An arginine on a strand of the toxin HigB-2, from Enterobacterales, lies within the site considered here, next to a tryptophan and near a helix bearing a tyrosine. The binder is a nanobody, numbered sequentially along its chain. All structures and binding changes come from a model's assessment of each variant's interface, and none is measured.

Target sequence: MEYLEFIETSVFTRECKKLLTDDEYKEFQSYLLTDPEAGAVIVGTGGCRKIRWAKQDTGKSSGVRAIYYYYSTAGKLYLLLLYSKSEKDSLTNAEKAQLKAVVAGFKE

Starting nanobody: QVQLVESGGGLVQAGGSLRLSCAASGSISSDDIMGWYRQAPGKQRELVAAIGSSGIPYYADSVKGRFTLSRDNAKNTVYLQMNSLKPEDTAVYYCNVASDDDYWGQGTQVTVSS

In silico complex, binder last:
Amino acid sequence: MEYLEFIETSVFTRECKKLLTDDEYKEFQSYLLTDPEAGAVIVGTGGCRKIRWAKQDTGKSSGVRAIYYYYSTAGKLYLLLLYSKSEKDSLTNAEKAQLKAVVAGFKE
Amino acid sequence: QVQLVESGGGLVQAGGSLRLSCAASGSISSDDIMGWYRQAPGKQRELVAAIGSSGIPYYADSVKGRFTLSRDNAKNTVYLQMNSLKPEDTAVYYCNVASDDDYWGQGTQVTVSS
């Protein structure tokens, strides 16, 4: 049986430690294992997806947004960015172009 | 703005069944993740089940095989069929929609007596 490999950028790892508990992160990964295509594709990024995930804490609106790339033929899921809505609302066109360049590197 | 209306909670004996419903009113995308969390007294809220537009449900290990989550995208409604209920399933069950904002229902009490 094949398994999905999660690969984090250093940026994602750093933000994950700030924004999610270990249990919240494990649950998030488990959900993505179940449905790697759950996030909506972001136009202009070469196939990156954005997923909104609720946090388990107090029930306040404080969920996170993750940007990831699912390389289905390689069985890999690249976790690229993590942020809260209060820190960032959307990606700029420059950020989308940067993601596209990063994703191109994964396919080699 | 999204409003969530939960129903179906109640008191049931161990081994029994309940069906929870959560209808979302307002603008949500079919890509938004809907699901159920629960919180027992003195414990943290935990994820029970979640489902996105693909219709592939995720279940916490503690409920897998006993609970079934389904989604009607036309009605923006999720259903949680809870079978073989145990006293440890006793909790307030909260509907959740993870969209541009995170939306939560007010909760519905499920009590499983031995």

That arginine is the target's Arg52. At the start, the binder's CDR3 meets it and nearby Arg65 and Lys85 through Asp100 and Asp101, while CDR2 lies against the helix carrying the target's Tyr31.

The first trial changes alanine 98 to tryptophan and serine 99 to threonine, and the predicted effect is negative. Both original CDR3 residues touch the target's Arg52, by packing and by a backbone hydrogen bond respectively, whereas the variant has no reliable pose. Crowding is plausible, but neither replacement can be singled out.

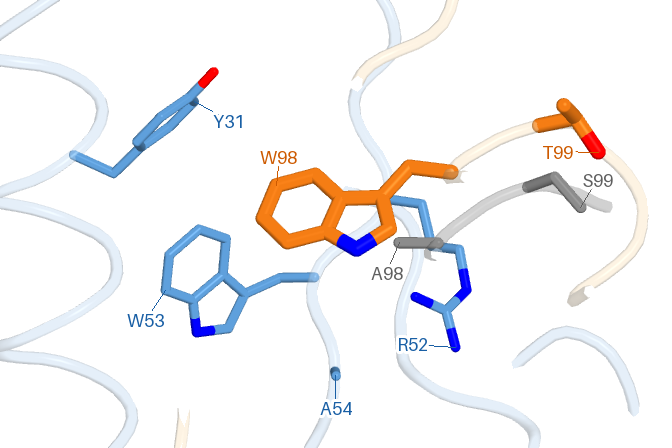
Alanine 98 to tryptophan and serine 99 to threonine, with old side chains gray, new ones orange and the target's Tyr31, Arg52, Trp53 and Ala54 blue. Only one of the repeated predictions is pictured each time, with dashes for its possible hydrogen bonds; the text goes by what most predictions agree on, which may be fewer bonds.

With serine 53 to alanine and aspartate 102 to valine, computed binding goes up. The binder's position 53 makes no lasting contact either way. Val102 still packs against the target's Ala54, adds Ser62, and trades a hydrogen bond to Gly63 for a backbone pairing with Lys60. Elsewhere, the target's Glu27 loses the binder's Tyr58 but gains a hydrogen bond from the Leu47 backbone. A nonpolar side chain may suit this loop, though the replacements are not separated. Both enter the working design.

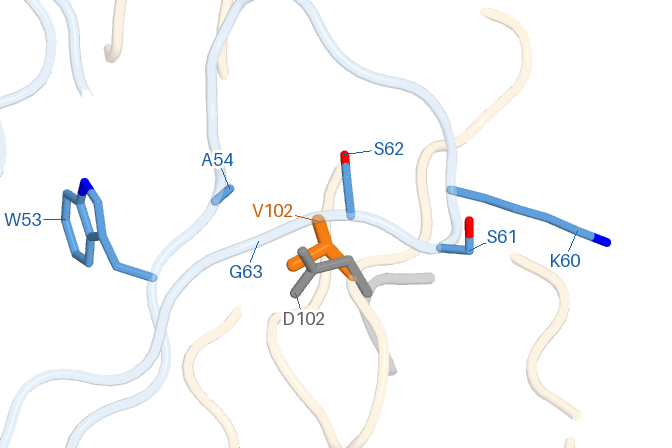
Aspartate 102 to valine, with the target's Ala54 and Lys60 through Gly63.

Changing isoleucine 51 to glycine and tyrosine 103 to tryptophan is predicted to weaken binding greatly. The originals only graze the target's Tyr31 and Lys60, so their contacts do not explain why the variant finds no dependable pose. Glycine might loosen the base of CDR2. The pair is dropped.

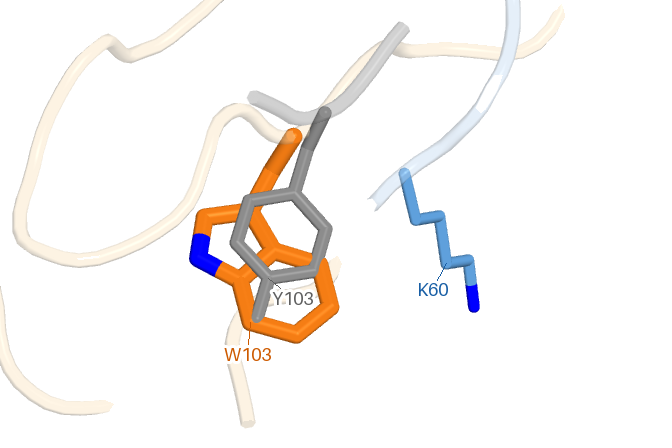
Tyrosine 103 to tryptophan, beside the target's Lys60.

Glycine 52 to alanine, in CDR2, is predicted to be damaging. The new methyl group reaches the target's Ala38, but the backbone hydrogen bond to Tyr31 disappears, as does the binder's Leu47 bond to Glu27. Even a small side chain seems to shift the loop against the helix, so glycine stays.

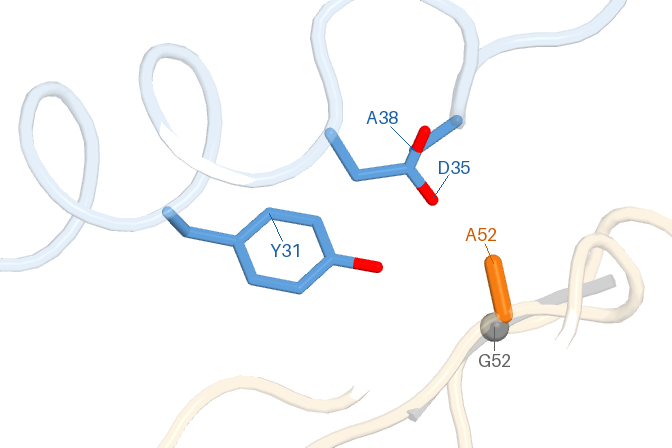
Glycine 52 to alanine, with the target's Tyr31, Asp35 and Ala38.

Computed binding also goes down with alanine 50 to leucine. Leucine keeps the target's Tyr31 and reaches Trp53, but the binder's Ile33 loses Trp53, and Leu47 and Gly52 lose their backbone hydrogen bonds. Despite a new salt bridge from the binder's Asp101 to the target's Arg65, the larger side chain appears to displace useful neighbors.

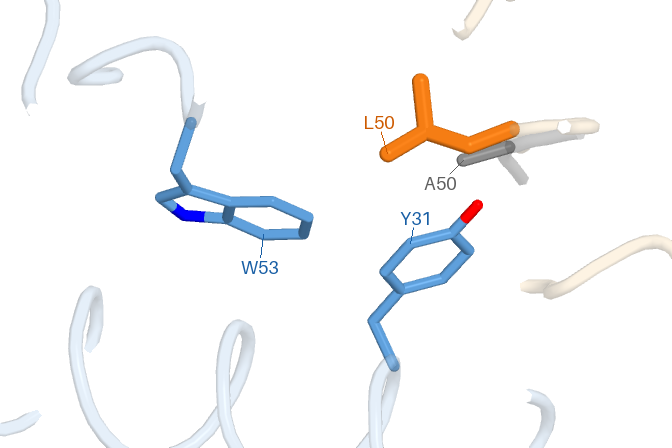
Alanine 50 to leucine, with the target's Tyr31 and Trp53.

For aspartate 32 to asparagine with tyrosine 58 to serine, the predicted effect is strongly negative. The binder's position 32 gives up a salt bridge to the target's Arg52, which the binder's Asp31 takes over. Ser58 still meets the target's Tyr31 and Thr34 but loses Ser30, probably covering the helix less well than an aromatic ring. The working design is unchanged.

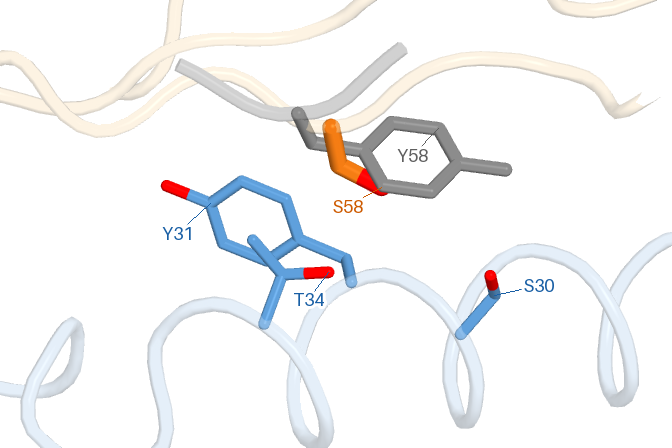
Tyrosine 58 to serine, with the target's Ser30, Tyr31 and Thr34.

Aspartate 32 to tyrosine, alone, is predicted to be tolerated, with essentially no change, and is not kept. Tyrosine finds no steady partner, and the binder's Asp31 again pairs with the target's Arg52. This CDR1 acid therefore looks replaceable, which points toward the loss of Tyr58 as the previous trial's problem.

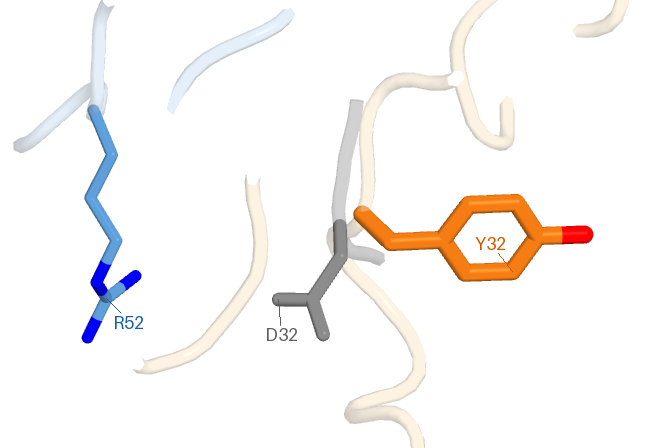
Aspartate 32 to tyrosine, near the target's Arg52.

Valine 102 to glutamate is predicted to weaken binding. Glutamate keeps the target's Ala54 and hydrogen bonds to the backbone of Lys55 and Gly63, but gives up Ser62 and the Lys60 pairing. The binder's Leu47 also loses its bond to Glu27. Valine stays, and since it fares better than either acid tried, compact nonpolar packing seems preferable here.

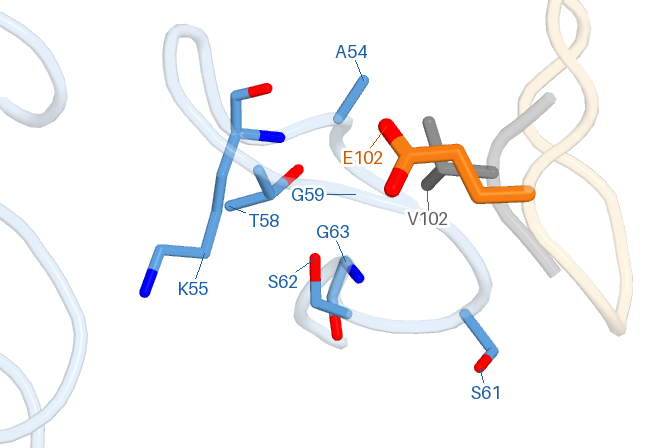
Valine 102 to glutamate, with the target's Ala54, Lys55, Ser62 and Gly63.

The predicted effect of isoleucine 33 to leucine is negative. Isoleucine spans the target's Tyr31, Ile51 and Trp53, while leucine keeps the aromatics and misses Ile51. The binder's Tyr37 gains a contact with the target's Ala54, evidently without compensating. The two isomers are equal in size, so the position of the branch likely matters.

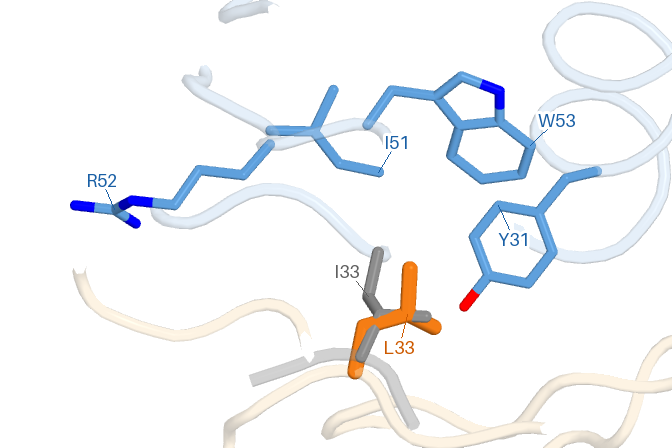
Isoleucine 33 to leucine, with the target's Tyr31, Ile51 and Trp53.

Computed binding falls sharply with aspartate 32 to threonine and alanine 50 to serine. The binder's Asp31 once more inherits the salt bridge to the target's Arg52, and Ser50 packs on Tyr31 as alanine does. The contacts leave the loss unexplained, although burying a hydroxyl at position 50 could be costly. Neither replacement is kept.

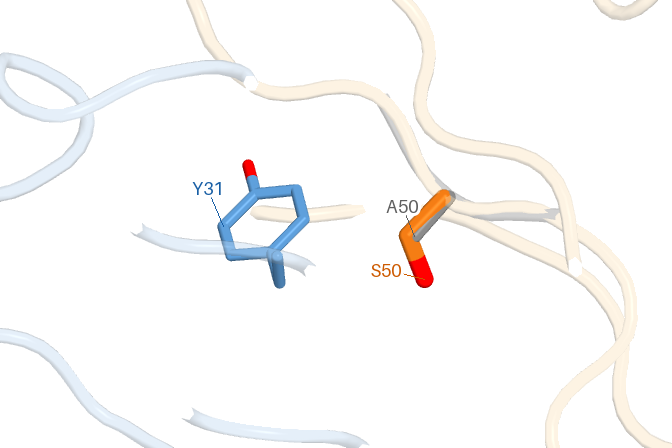
Alanine 50 to serine, beside the target's Tyr31.

Isoleucine 51 to asparagine is predicted to strengthen binding and joins the working design. Either side chain only brushes the target's Tyr31, while the binder's Ala50 loses its packing there and Ser99 its hydrogen bond to the target's Arg52. Nothing in these contacts accounts for the gain.

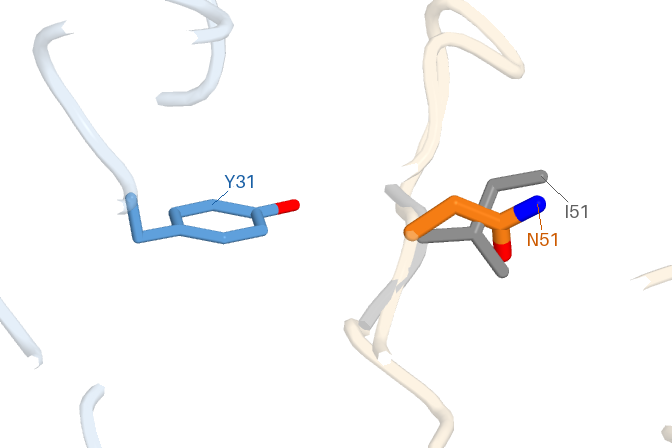
Isoleucine 51 to asparagine, near the target's Tyr31.

Tyrosine 58 to serine, now with serine 99 to alanine, is predicted to be severely damaging. Tyr58 covers the target's Ser30, Tyr31 and Thr34, whereas Ser99 by now hardly meets Arg52. The variant cannot be placed with confidence. Losing the ring is again the likelier cause, though it is never tested alone.

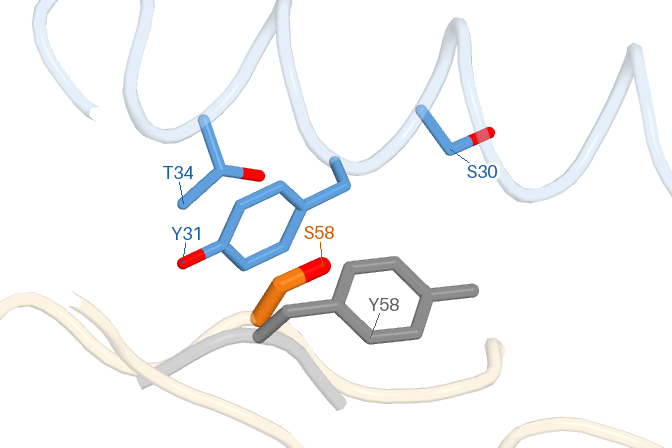
Tyrosine 58 to serine, against the target's Ser30, Tyr31 and Thr34.

Replacing serine 54 with isoleucine and asparagine 96 with histidine has a strongly negative predicted effect, and no convincing pose emerges. Isoleucine cannot supply serine's side-chain hydrogen bond to the target's Asp35. The binder's Asn96 has only a marginal contact with the target's Ala54, but its replacement may contribute too.

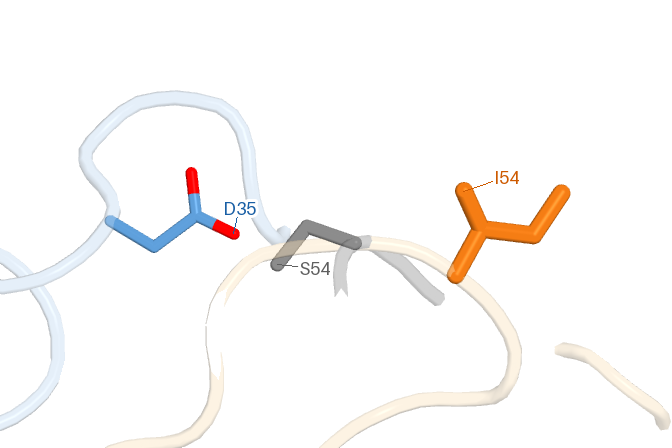
Serine 54 to isoleucine, beside the target's Asp35.

With serine 99 to tyrosine, computed binding drops steeply. Position 99 regains its backbone hydrogen bond to the target's Arg52, but the binder's Asp100 loses its salt bridge to that arginine. The bulky ring probably disturbs a charge pair worth more than the recovered bond. Serine stays.

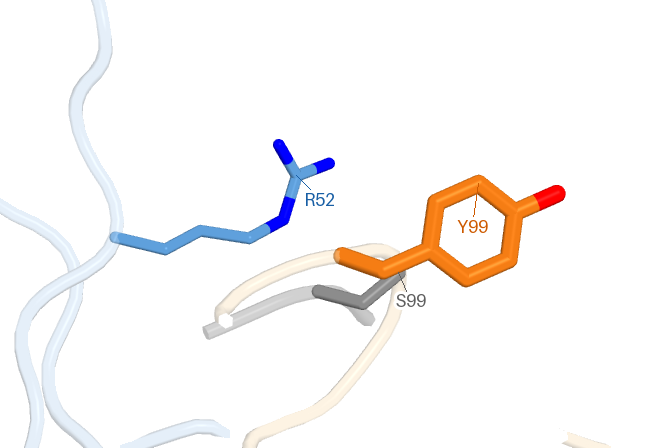
Serine 99 to tyrosine, beside the target's Arg52.

Proline 57 to lysine with aspartate 101 to serine is predicted to weaken binding substantially. Position 57 stays at the fringe of the target's Thr34, while a salt bridge to Lys85 becomes a hydrogen bond from Ser101. Added contacts from the binder's Ala50, Ile56 and Ser99 do not rescue it. Both replacements make the binder more positive against a site rich in basic residues, and losing proline may also relax CDR2.

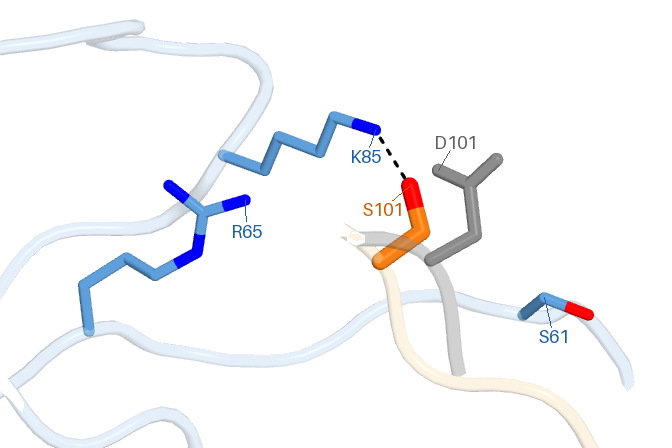
Aspartate 101 to serine, with the target's Ser61, Arg65 and Lys85.

Alanine 98 to isoleucine is predicted to be advantageous and is kept. Where alanine only skims the target's Arg52 and Ala54, isoleucine packs against both and against Trp53. The binder's Ala50 recovers Tyr31, and Ser99 its bond to Arg52. A medium-sized branched side chain appears to fill space along this strand, where tryptophan may have been too large.

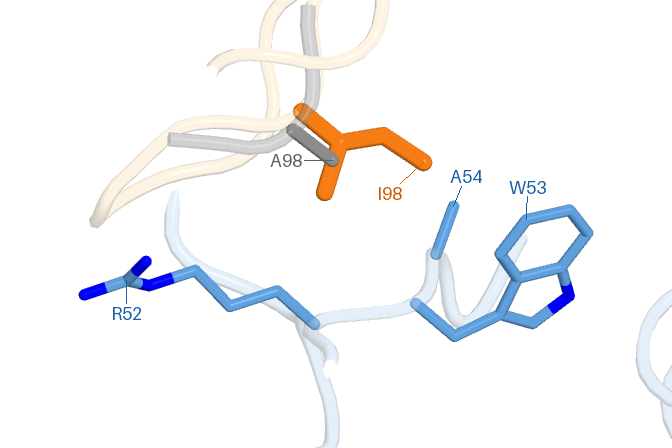
Alanine 98 to isoleucine, with the target's Arg52, Trp53 and Ala54.

The best design overall combines isoleucine 51 to asparagine, serine 53 to alanine, alanine 98 to isoleucine and aspartate 102 to valine. Its modelled interface is confident, and its predicted binding is far stronger than at the start.

Final nanobody: QVQLVESGGGLVQAGGSLRLSCAASGSISSDDIMGWYRQAPGKQRELVAANGASGIPYYADSVKGRFTLSRDNAKNTVYLQMNSLKPEDTAVYYCNVISDDVYWGQGTQVTVSS

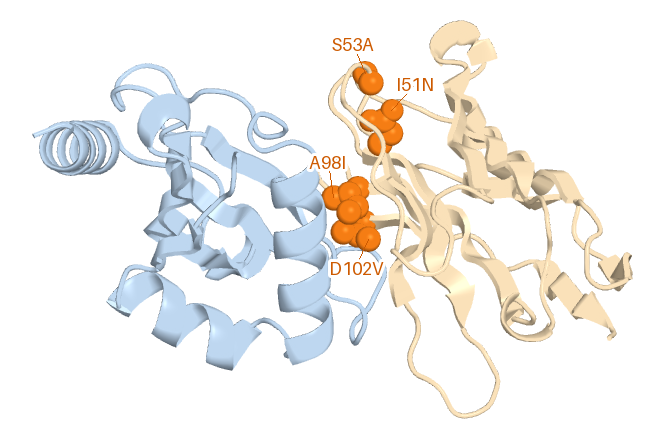
The final complex, with the target pale blue, the binder pale orange and side chains that differ from the start as orange spheres.

For this target, the predictions favor acids at binder positions 100 and 101, facing the target's Arg52, Arg65 and Lys85, flanked by branched nonpolar residues: Ile98 along the strand and Val102 on the target's Ala54. Around the target's Tyr31 and Trp53, they favor the binder's Ile33, a small Ala50, Gly52 and probably the ring of Tyr58, with framework Leu47 resting on the target's Glu27 and Trp53. The binder's Asn51 is favored for unclear reasons, and position 32 has some latitude while Asp31 can stand in. They argue against added bulk at binder positions 50, 52 and 99, leucine at 33 and an acid at 102. Less certainly, since these changes come in pairs, they also discourage serine at 50 or 58, glycine at 51, a hydrophobic residue at 54 and losing the charge at 101.